# Editing a nanobody against a fungal ubiquitin-like domain

A tyrosine stands out from a helix of the target, a ubiquitin-like domain-containing protein from Diaporthales, with lysine, glutamate and arginine side chains around it and a strand alongside. The binder is a nanobody aimed at this surface. Nothing here has been made or tested in a laboratory, so all structures and binding effects are predictions.

Target sequence: MSPYRQEDRPPTGQQRPEAPARPEQLTVKVTDNNNNETLFKVKRSTKLGKLMVYFCERQGKVLDSVRFLLDGKRVQPTDTPDTLEMEDGDTLEVHQEQQGGSG

Starting nanobody: QVQLQESGGGLVQAGGSLRLSCAASGGDFDFLTMAWFRQAPGKAREFAAGIRTDDGSTDYEDSVKGRFTISRDNAKNTMYLQMNSLKPEDTAVYYCAASDLSPSEHVKRPSLYDYWGKGTQVTVSS

In silico complex, binder last:
């Protein structure tokens, strides 16, 4: 989903809410394959690294031993909801890193 | 950048009360997860009380439950710690801490907080 807003507001005034406007704060769900889940409220400008560290510590995981995915794409600690174009309620999936990947 | 300033510390006799304040500036106070930590001489900095931004729920270290009350006033950008029935064991430097992260549970590890006040001394005499 593209978060970029290129359209102007409707010229007829406020007949409809500004539904395309992005909330300043959103809920991010973080889940792993063991049904461990934590919800976070974060600002769109908040770097996700602290969220990633927190989830790992709560679950007894080492941060470098897992990867966080948004729609299959890897999230970096310096990413924000804005840089990832996240929407309210988006889910980060936590997976074990593949360390011996030669076959 | 968030700046935090504690006040309200001091010397009090056992059984007495103090109210600590933590004034925040330079940030979006309504989105901050905030907590009080304390550090007694020779000990690690430890969680004392926390308050969640989304529902105002509170949590307390077992040794202060029933005696301490954390609260916040978003209109004044200030967090408070009401400390009643103080004991000599409560003697410590008290720090307010804040994070841009607001999980669905309370954050008790100091390393997960980005912003810290300079601390205020609380001394409880026998």
């Amino acid at each position: 989903m593209s978060p970029y807003r290129q359209e102007d507001r409707p010229p007829t005034g406020q007949q409809r809410p500004e539904a395309p406007a992005r909330p300043e704060q959103l809920t991010v769900k973080v889940t792993d394959n063991n049904n461990n889940e934590t919800l976070f409220k974060v600002k769109r400008s908040t770097k996700l690294g602290k969220l990633m560290v927190y989830f790992c510590e709560r679950q007894g995981k080492v941060l470098d031993s897992v990867r966080f995915l948004l729609d299959g794409k890897r999230v970096q600690p310096t990413d924000t909801p804005d840089t990832l174009e996240m929407e309210d309620g988006d889910t980060l999936e936590v997976h074990q890193e593949q360390q011996g990947g030669s076959g | 950048q968030v700046q935090l300033q504690e006040s309200g510390g001091g010397l009090v006799q056992a059984g007495g009360s103090l109210r600590l304040s933590c004034a925040a500036s330079g940030g979006d106070f309504d989105f901050l997860t905030m907590a009080w930590f304390r550090q007694a001489p020779g000990k690690a900095r430890e969680f004392a009380a926390g308050i969640r931004t989304d529902d105002g729920s509170t949590d307390y270290e077992d040794s202060v439950k029933g005696r301490f009350t954390i609260s916040r006033d978003n209109a004044k950008n200030t967090m408070y710690l009401q400390m009643n029935s103080l004991k000599p064991e409560d003697t410590a430097v008290y720090y307010c801490a804040a994070s841009d992260l607001s999980p669905s549970e309370h954050v008790k590890r100091p390393s997960l907080y980005d912003y810290w006040g300079k601390g205020t001394q609380v001394t409880v005499s026998s």

Residues are numbered sequentially along each chain, not by an antibody scheme. At the start, the binder's CDR3 loop lies against the target's strand at Leu39 to Lys41 and its helix at Lys50 to Arg58, which includes that tyrosine, Tyr54. CDR1 sits near the target's Lys43, and CDR2 touches its Lys41. Each variant edits the best design so far and is compared with it.

## 1. Pro103 to Tyr

Changing Pro103 to Tyr in CDR3 makes the nanobody less likely to bind, by the model. The proline rests against the target's Phe40 and Tyr54, whereas the variant cannot be placed with confidence. Tyrosine may be too large for that space, and it also gives up proline's restraint on the backbone.

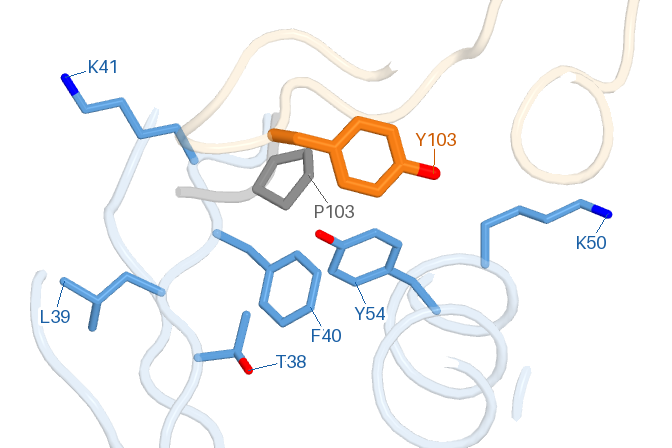
Pro103 to Tyr near the target's Phe40 and Tyr54, with the old side chain gray, the new one orange and target residues blue. Dashes in these pictures mark polar contacts in a single prediction; only those that persist from model to model count as bonds in the text.

## 2. Val107 to Arg and Leu112 to Gln

With Val107 to Arg and Leu112 to Gln, both in CDR3, the modelled interaction gets weaker. Leu112 lies against the target's Tyr54 and Val107 grazes it, but the variant has no reliable pose. Polar replacements may suit the aromatic ring less well, though the two effects cannot be separated.

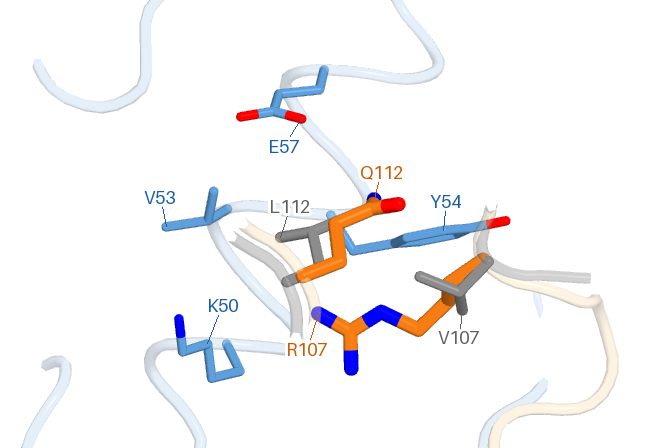
Val107 to Arg and Leu112 to Gln, laid onto the earlier design's pose, near the target's Tyr54 and Glu57.

## 3. Leu101 to Val

Leu101 to Val leaves predicted binding about the same. This CDR3 leucine nestles among the target's Phe40, Lys50, Leu51 and Tyr54. Valine trades Tyr54 for Val42 and keeps the rest, so a shorter hydrophobic side chain seems adequate. The starting design stays in place.

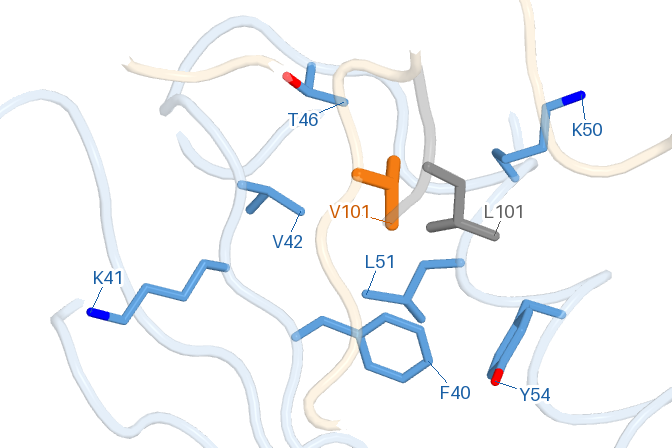
Leu101 to Val among the target's Phe40, Val42, Lys50, Leu51 and Tyr54.

## 4. Ser102 to Thr and Ser104 to Phe

Ser102 to Thr together with Ser104 to Phe makes no real difference to the modelled interaction. These CDR3 positions form backbone-to-backbone hydrogen bonds with the target's Lys41 and Leu39, and the pairing survives. Thr102 adds a hydrogen bond to the Lys41 backbone, while Phe104 gives up serine's extra bond to Leu39 and spreads onto Phe40 and Lys41. The backbone pairing may matter more than these side chains. Neither edit is kept.

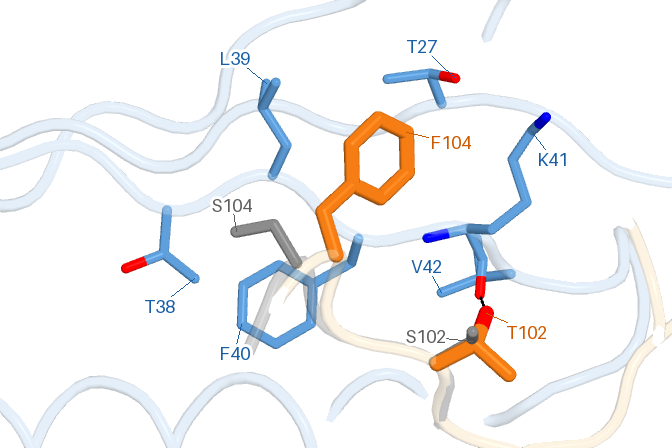
Ser102 to Thr and Ser104 to Phe along the target's Leu39, Phe40 and Lys41.

## 5. Pro103 to Tyr, Glu105 to Met and Arg109 to Tyr

Combining Pro103 to Tyr, Glu105 to Met and Arg109 to Tyr gives a design that is less likely to bind, by the model, and its position is uncertain. The edits remove the CDR3 charges behind salt bridges from Glu105 to the target's Arg58 and from Arg109 to its Glu57. Tyr103 is already unfavorable alone, however, so the cost of losing those charges is unknown.

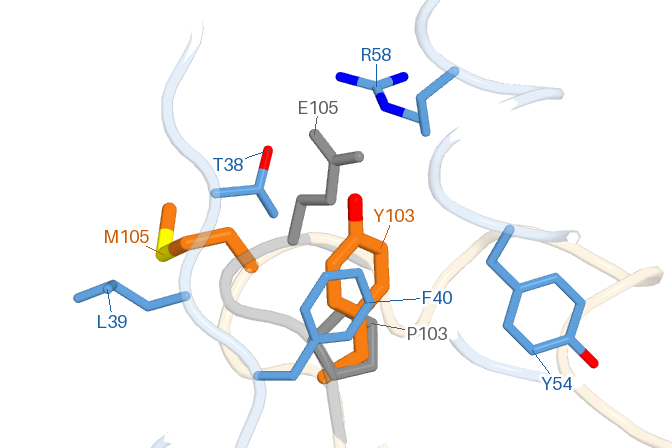
Pro103 to Tyr and Glu105 to Met near the target's Phe40, Tyr54 and Arg58.

## 6. Phe31 to Arg

When Phe31 changes to Arg in CDR1, the modelled interaction weakens. The phenylalanine leans on the target's Glu24, Gln25 and Lys43, while the arginine variant yields no trustworthy pose. A positive charge may be unwelcome so close to Lys43, despite the nearby glutamate.

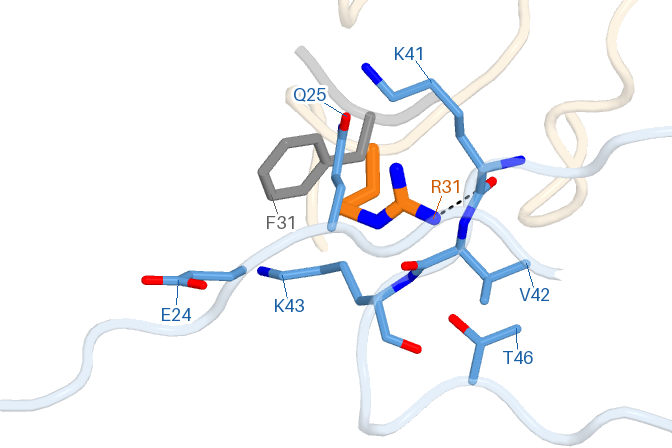
Phe31 to Arg beside the target's Glu24, Gln25 and Lys43.

## 7. Asp28 to Ala, Phe31 to Met and Glu105 to Ser

Asp28 to Ala, Phe31 to Met and Glu105 to Ser together make the nanobody more likely to bind, by the model. In CDR1, Ala28 loses a salt bridge to the target's Lys43 but also removes a negative charge near its Glu24. Met31 only brushes Lys43, and the binder's Leu32 now settles onto the target's Gln25, Lys41 and Val42.

In CDR3, Ser105 offers a hydrogen bond to the target's Arg58 in place of glutamate's salt bridge and Tyr54 contacts. Relieved repulsion and a reseated CDR1 could explain the gain, but no edit can be credited alone. All three are carried forward.

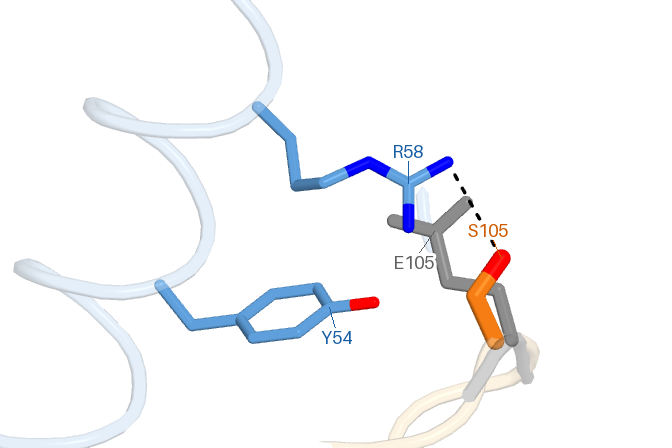
Glu105 to Ser near the target's Tyr54 and Arg58.

## 8. Leu101 to Tyr

Leu101 to Tyr makes the modelled interaction much weaker. Leucine fits against the target's Phe40, Lys50 and Leu51, but with tyrosine the model finds no dependable arrangement. Since valine is tolerated here, the likely problem is a large, rigid ring in a confined space.

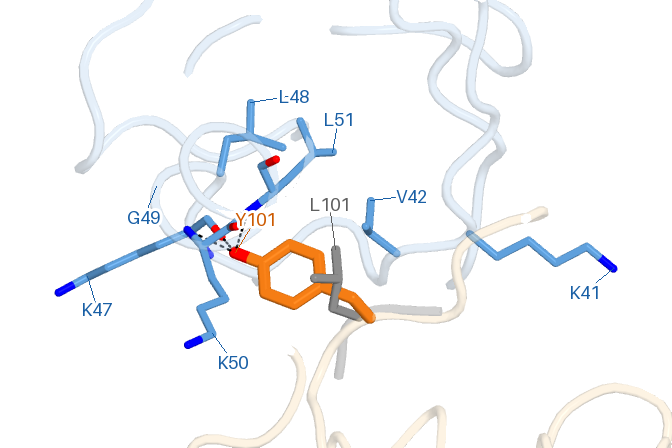
Leu101 to Tyr near the target's Val42, Lys50 and Leu51.

## 9. Asp30 to Asn and Ser105 to Asp

With Asp30 to Asn and Ser105 to Asp, the nanobody is far more likely to bind, by the model. CDR1 position 30 goes from grazing the target's Lys43 to a backbone-mediated hydrogen bond with it. Asp105 restores the salt bridge to the target's Arg58 and both packs against and hydrogen-bonds to Tyr54. The binder's His106 also gains a hydrogen bond to Arg58.

A short acidic side chain plausibly suits the spot between that tyrosine and arginine, although Asn30 may share the credit. This variant becomes the best design so far.

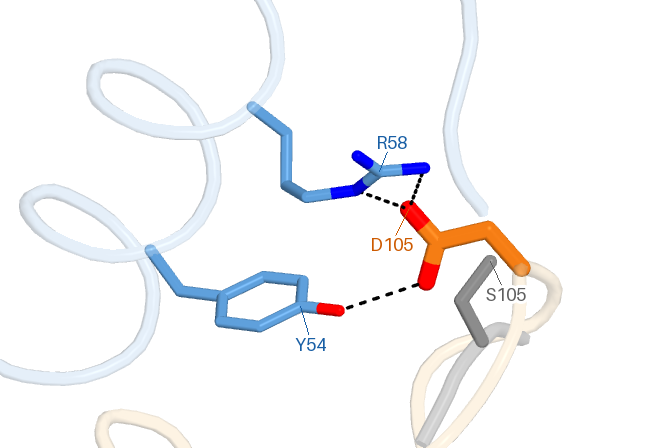
Ser105 to Asp beside the target's Tyr54 and Arg58.

## 10. Asp100 to Phe and Asp105 to Trp

Under Asp100 to Phe and Asp105 to Trp, the modelled interaction gets much weaker. CDR3 position 100 makes only glancing contact before and after. Trp105 covers the target's Thr38, Tyr54 and Arg58 and hydrogen-bonds to Thr38, but the Arg58 salt bridge and the Tyr54 hydrogen bond disappear. The binder's His106 loses its bond to Tyr54 too. Added bulk seems a poor trade for acidic groups on this largely basic surface.

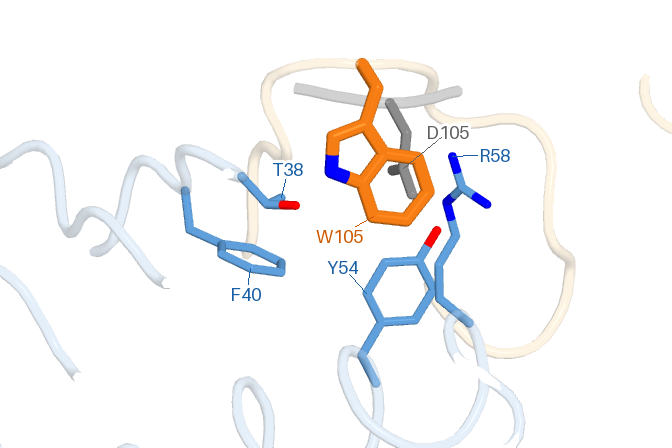
Asp105 to Trp near the target's Thr38, Tyr54 and Arg58.

## 11. Leu32 to Asn, Tyr113 to Met and Asp114 to Ser

The set of Leu32 to Asn, Tyr113 to Met and Asp114 to Ser is far less likely to bind, by the model, and lacks a credible pose. Leu32 in CDR1 supplies hydrophobic contact with the target's Lys41 and Val42. In CDR3, Asp114 forms a salt bridge with its Lys50, which Tyr113 scarcely reaches. Losing the leucine, the charge or both could account for the drop.

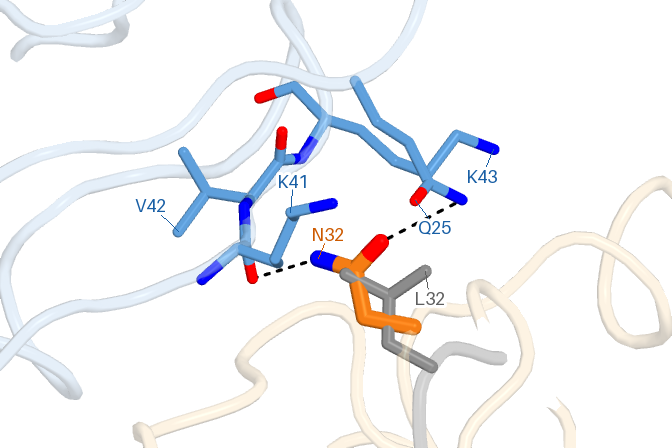
Leu32 to Asn near the target's Gln25, Lys41, Val42 and Lys43.

## 12. Leu32 to Phe, Asp100 to Trp and Asp114 to Ser

Leu32 to Phe, Asp100 to Trp and Asp114 to Ser make the modelled interaction far weaker, again with no settled pose. Large rings replace two residues beside the target's Lys41 and Val42 and may crowd that strand. The acidic partner of the target's Lys50 is also gone. That loss is shared with the previous variant, which casts suspicion on it without proving it responsible.

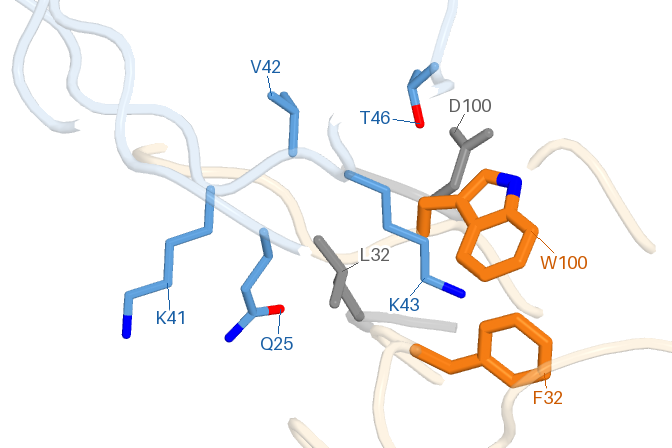
Leu32 to Phe and Asp100 to Trp, laid onto the earlier design's pose, near the target's Lys41, Val42 and Lys43.

## 13. Leu32 to Ile

After Leu32 to Ile, the nanobody is about as likely to bind as before, by the model. Isoleucine keeps contact with the target's Lys41 and Val42 and extends to Gln25 and Lys43, while the binder's Asp105 loses its hydrogen bond to the target's Tyr54. Similar size and chemistry probably make the two residues interchangeable. Leucine stays.

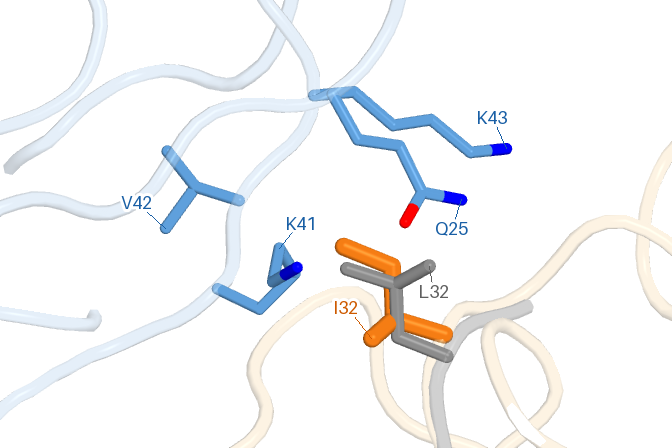
Leu32 to Ile against the target's Gln25, Lys41, Val42 and Lys43.

## 14. Asp105 to Ser, Arg109 to Pro and Ser111 to Glu

With Asp105 to Ser, Arg109 to Pro and Ser111 to Glu in CDR3, the modelled interaction gets weaker. Ser105 still hydrogen-bonds to the target's Tyr54 but cannot form the salt bridge to Arg58. Pro109 rests on Tyr54, ending a like-charge approach to Arg58. Glu111 loses serine's hydrogen bonds to the target's Lys50 and Glu57, and the binder's His106 loses its own to Tyr54 and Arg58. The thinner polar network along the helix probably outweighs any relief from repulsion.

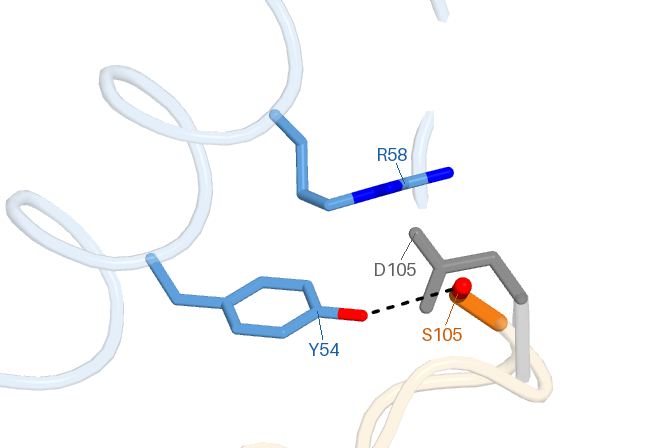
Asp105 to Ser near the target's Tyr54 and Arg58.

## 15. Leu101 to Ala

Leu101 to Ala leaves the modelled interaction essentially unchanged. Alanine hardly reaches the target's Val42, Lys50 and Leu51, against which leucine packs. The neighboring Asp100 gains contacts with the target's Lys43 and Thr46, which may compensate. Position 101 thus appears to accept shrinking more readily than enlargement. The edit is not adopted.

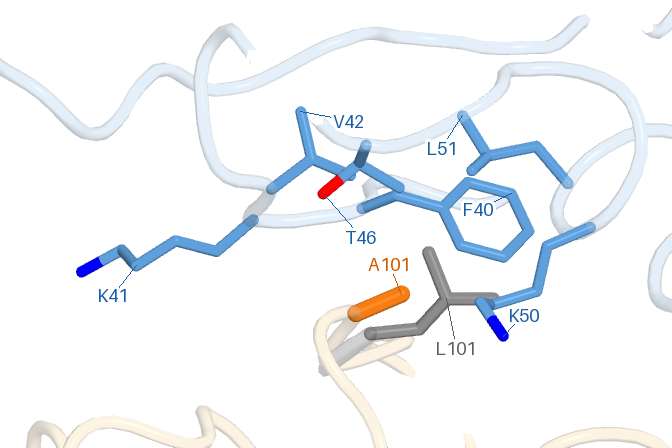
Leu101 to Ala near the target's Val42, Lys50 and Leu51.

## 16. Asp54 to Glu, Ser102 to Trp and Pro103 to Val

Editing the binder's Asp54 to Glu, Ser102 to Trp and Pro103 to Val makes it much less likely to bind, by the model. Glu54 in CDR2 retains the salt bridge to the target's Lys41, Trp102 retains the backbone pairing, and Val103 still meets the target's Phe40 and Tyr54.

The clearer losses are in CDR1, where Asn30 releases the target's Lys43 and Leu32 comes away from Lys41 and Val42. Tryptophan, now lying across the target's strand, may displace that loop, but its effect is not isolated.

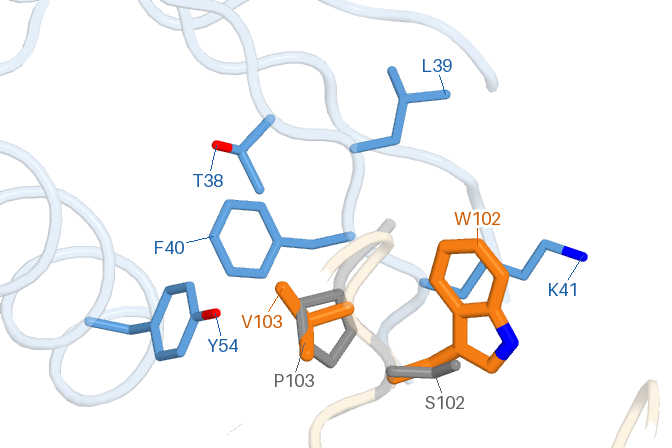
Ser102 to Trp and Pro103 to Val near the target's Leu39, Phe40, Lys41 and Tyr54.

## 17. His106 to Thr

His106 to Thr makes the modelled interaction stronger. Like histidine, this CDR3 threonine packs against the target's Arg58 and makes a backbone-mediated hydrogen bond with Tyr54, but it loses the hydrogen bond to Arg58. The contacts do not explain the gain, though a smaller side chain may fit the loop more easily. The edit is kept.

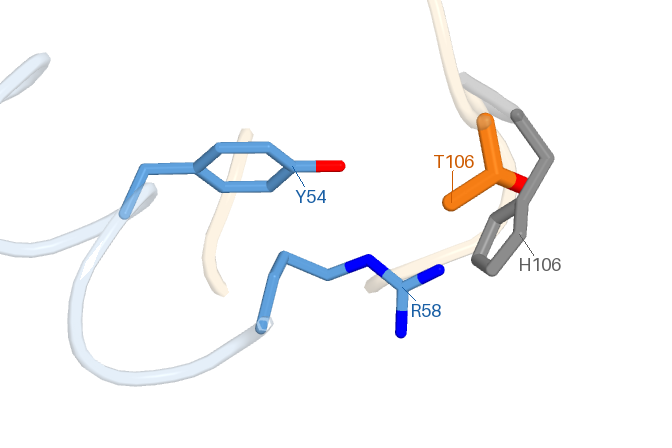
His106 to Thr beside the target's Tyr54 and Arg58.

## What the predictions favor

The best design overall carries Asp28 to Ala, Asp30 to Asn, Phe31 to Met, Glu105 to Asp and His106 to Thr. By the model, it is far more likely to bind than the starting nanobody, and its interface is predicted with confidence.

Final nanobody: QVQLQESGGGLVQAGGSLRLSCAASGGAFNMLTMAWFRQAPGKAREFAAGIRTDDGSTDYEDSVKGRFTISRDNAKNTMYLQMNSLKPEDTAVYYCAASDLSPSDTVKRPSLYDYWGKGTQVTVSS

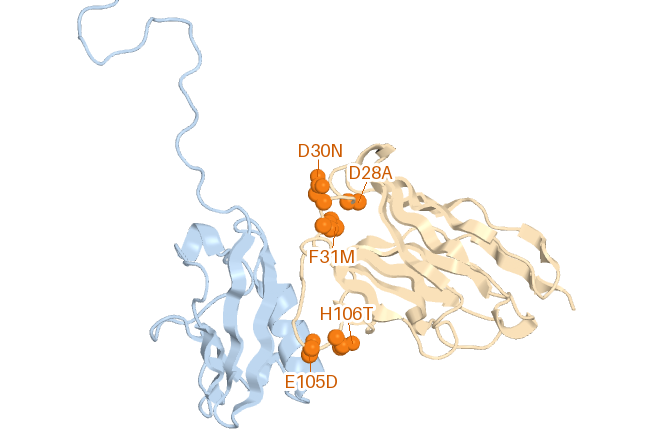
The whole final complex, with the target pale blue, the binder pale orange and side chains that differ from the start shown as orange spheres.

Along the target's strand, the predictions favor backbone pairing from binder positions 102 and 104 to Lys41 and Leu39. Beside it, they favor a leucine or isoleucine at 32, with Asn30 bonding to the target's Lys43. Between strand and helix, the preferred residues are a small or medium aliphatic one at 101 and proline at 103.

On the target's helix, the favored design sets Asp105 against Tyr54 and Arg58, Leu112 against Tyr54, and Ser111 within hydrogen-bonding reach of Lys50 and Glu57. Threonine is preferred to histidine at 106. The binder's Asp54, Arg109 and Asp114 add salt bridges to the target's Lys41, Glu57 and Lys50, though none is tested alone.

The clearest things to avoid are tyrosine at 101 or 103 and arginine at 31. Combined edits also argue, less directly, against large rings at 100, 102 and 105, and against removing the acidic partners of the target's Lys50 and Arg58.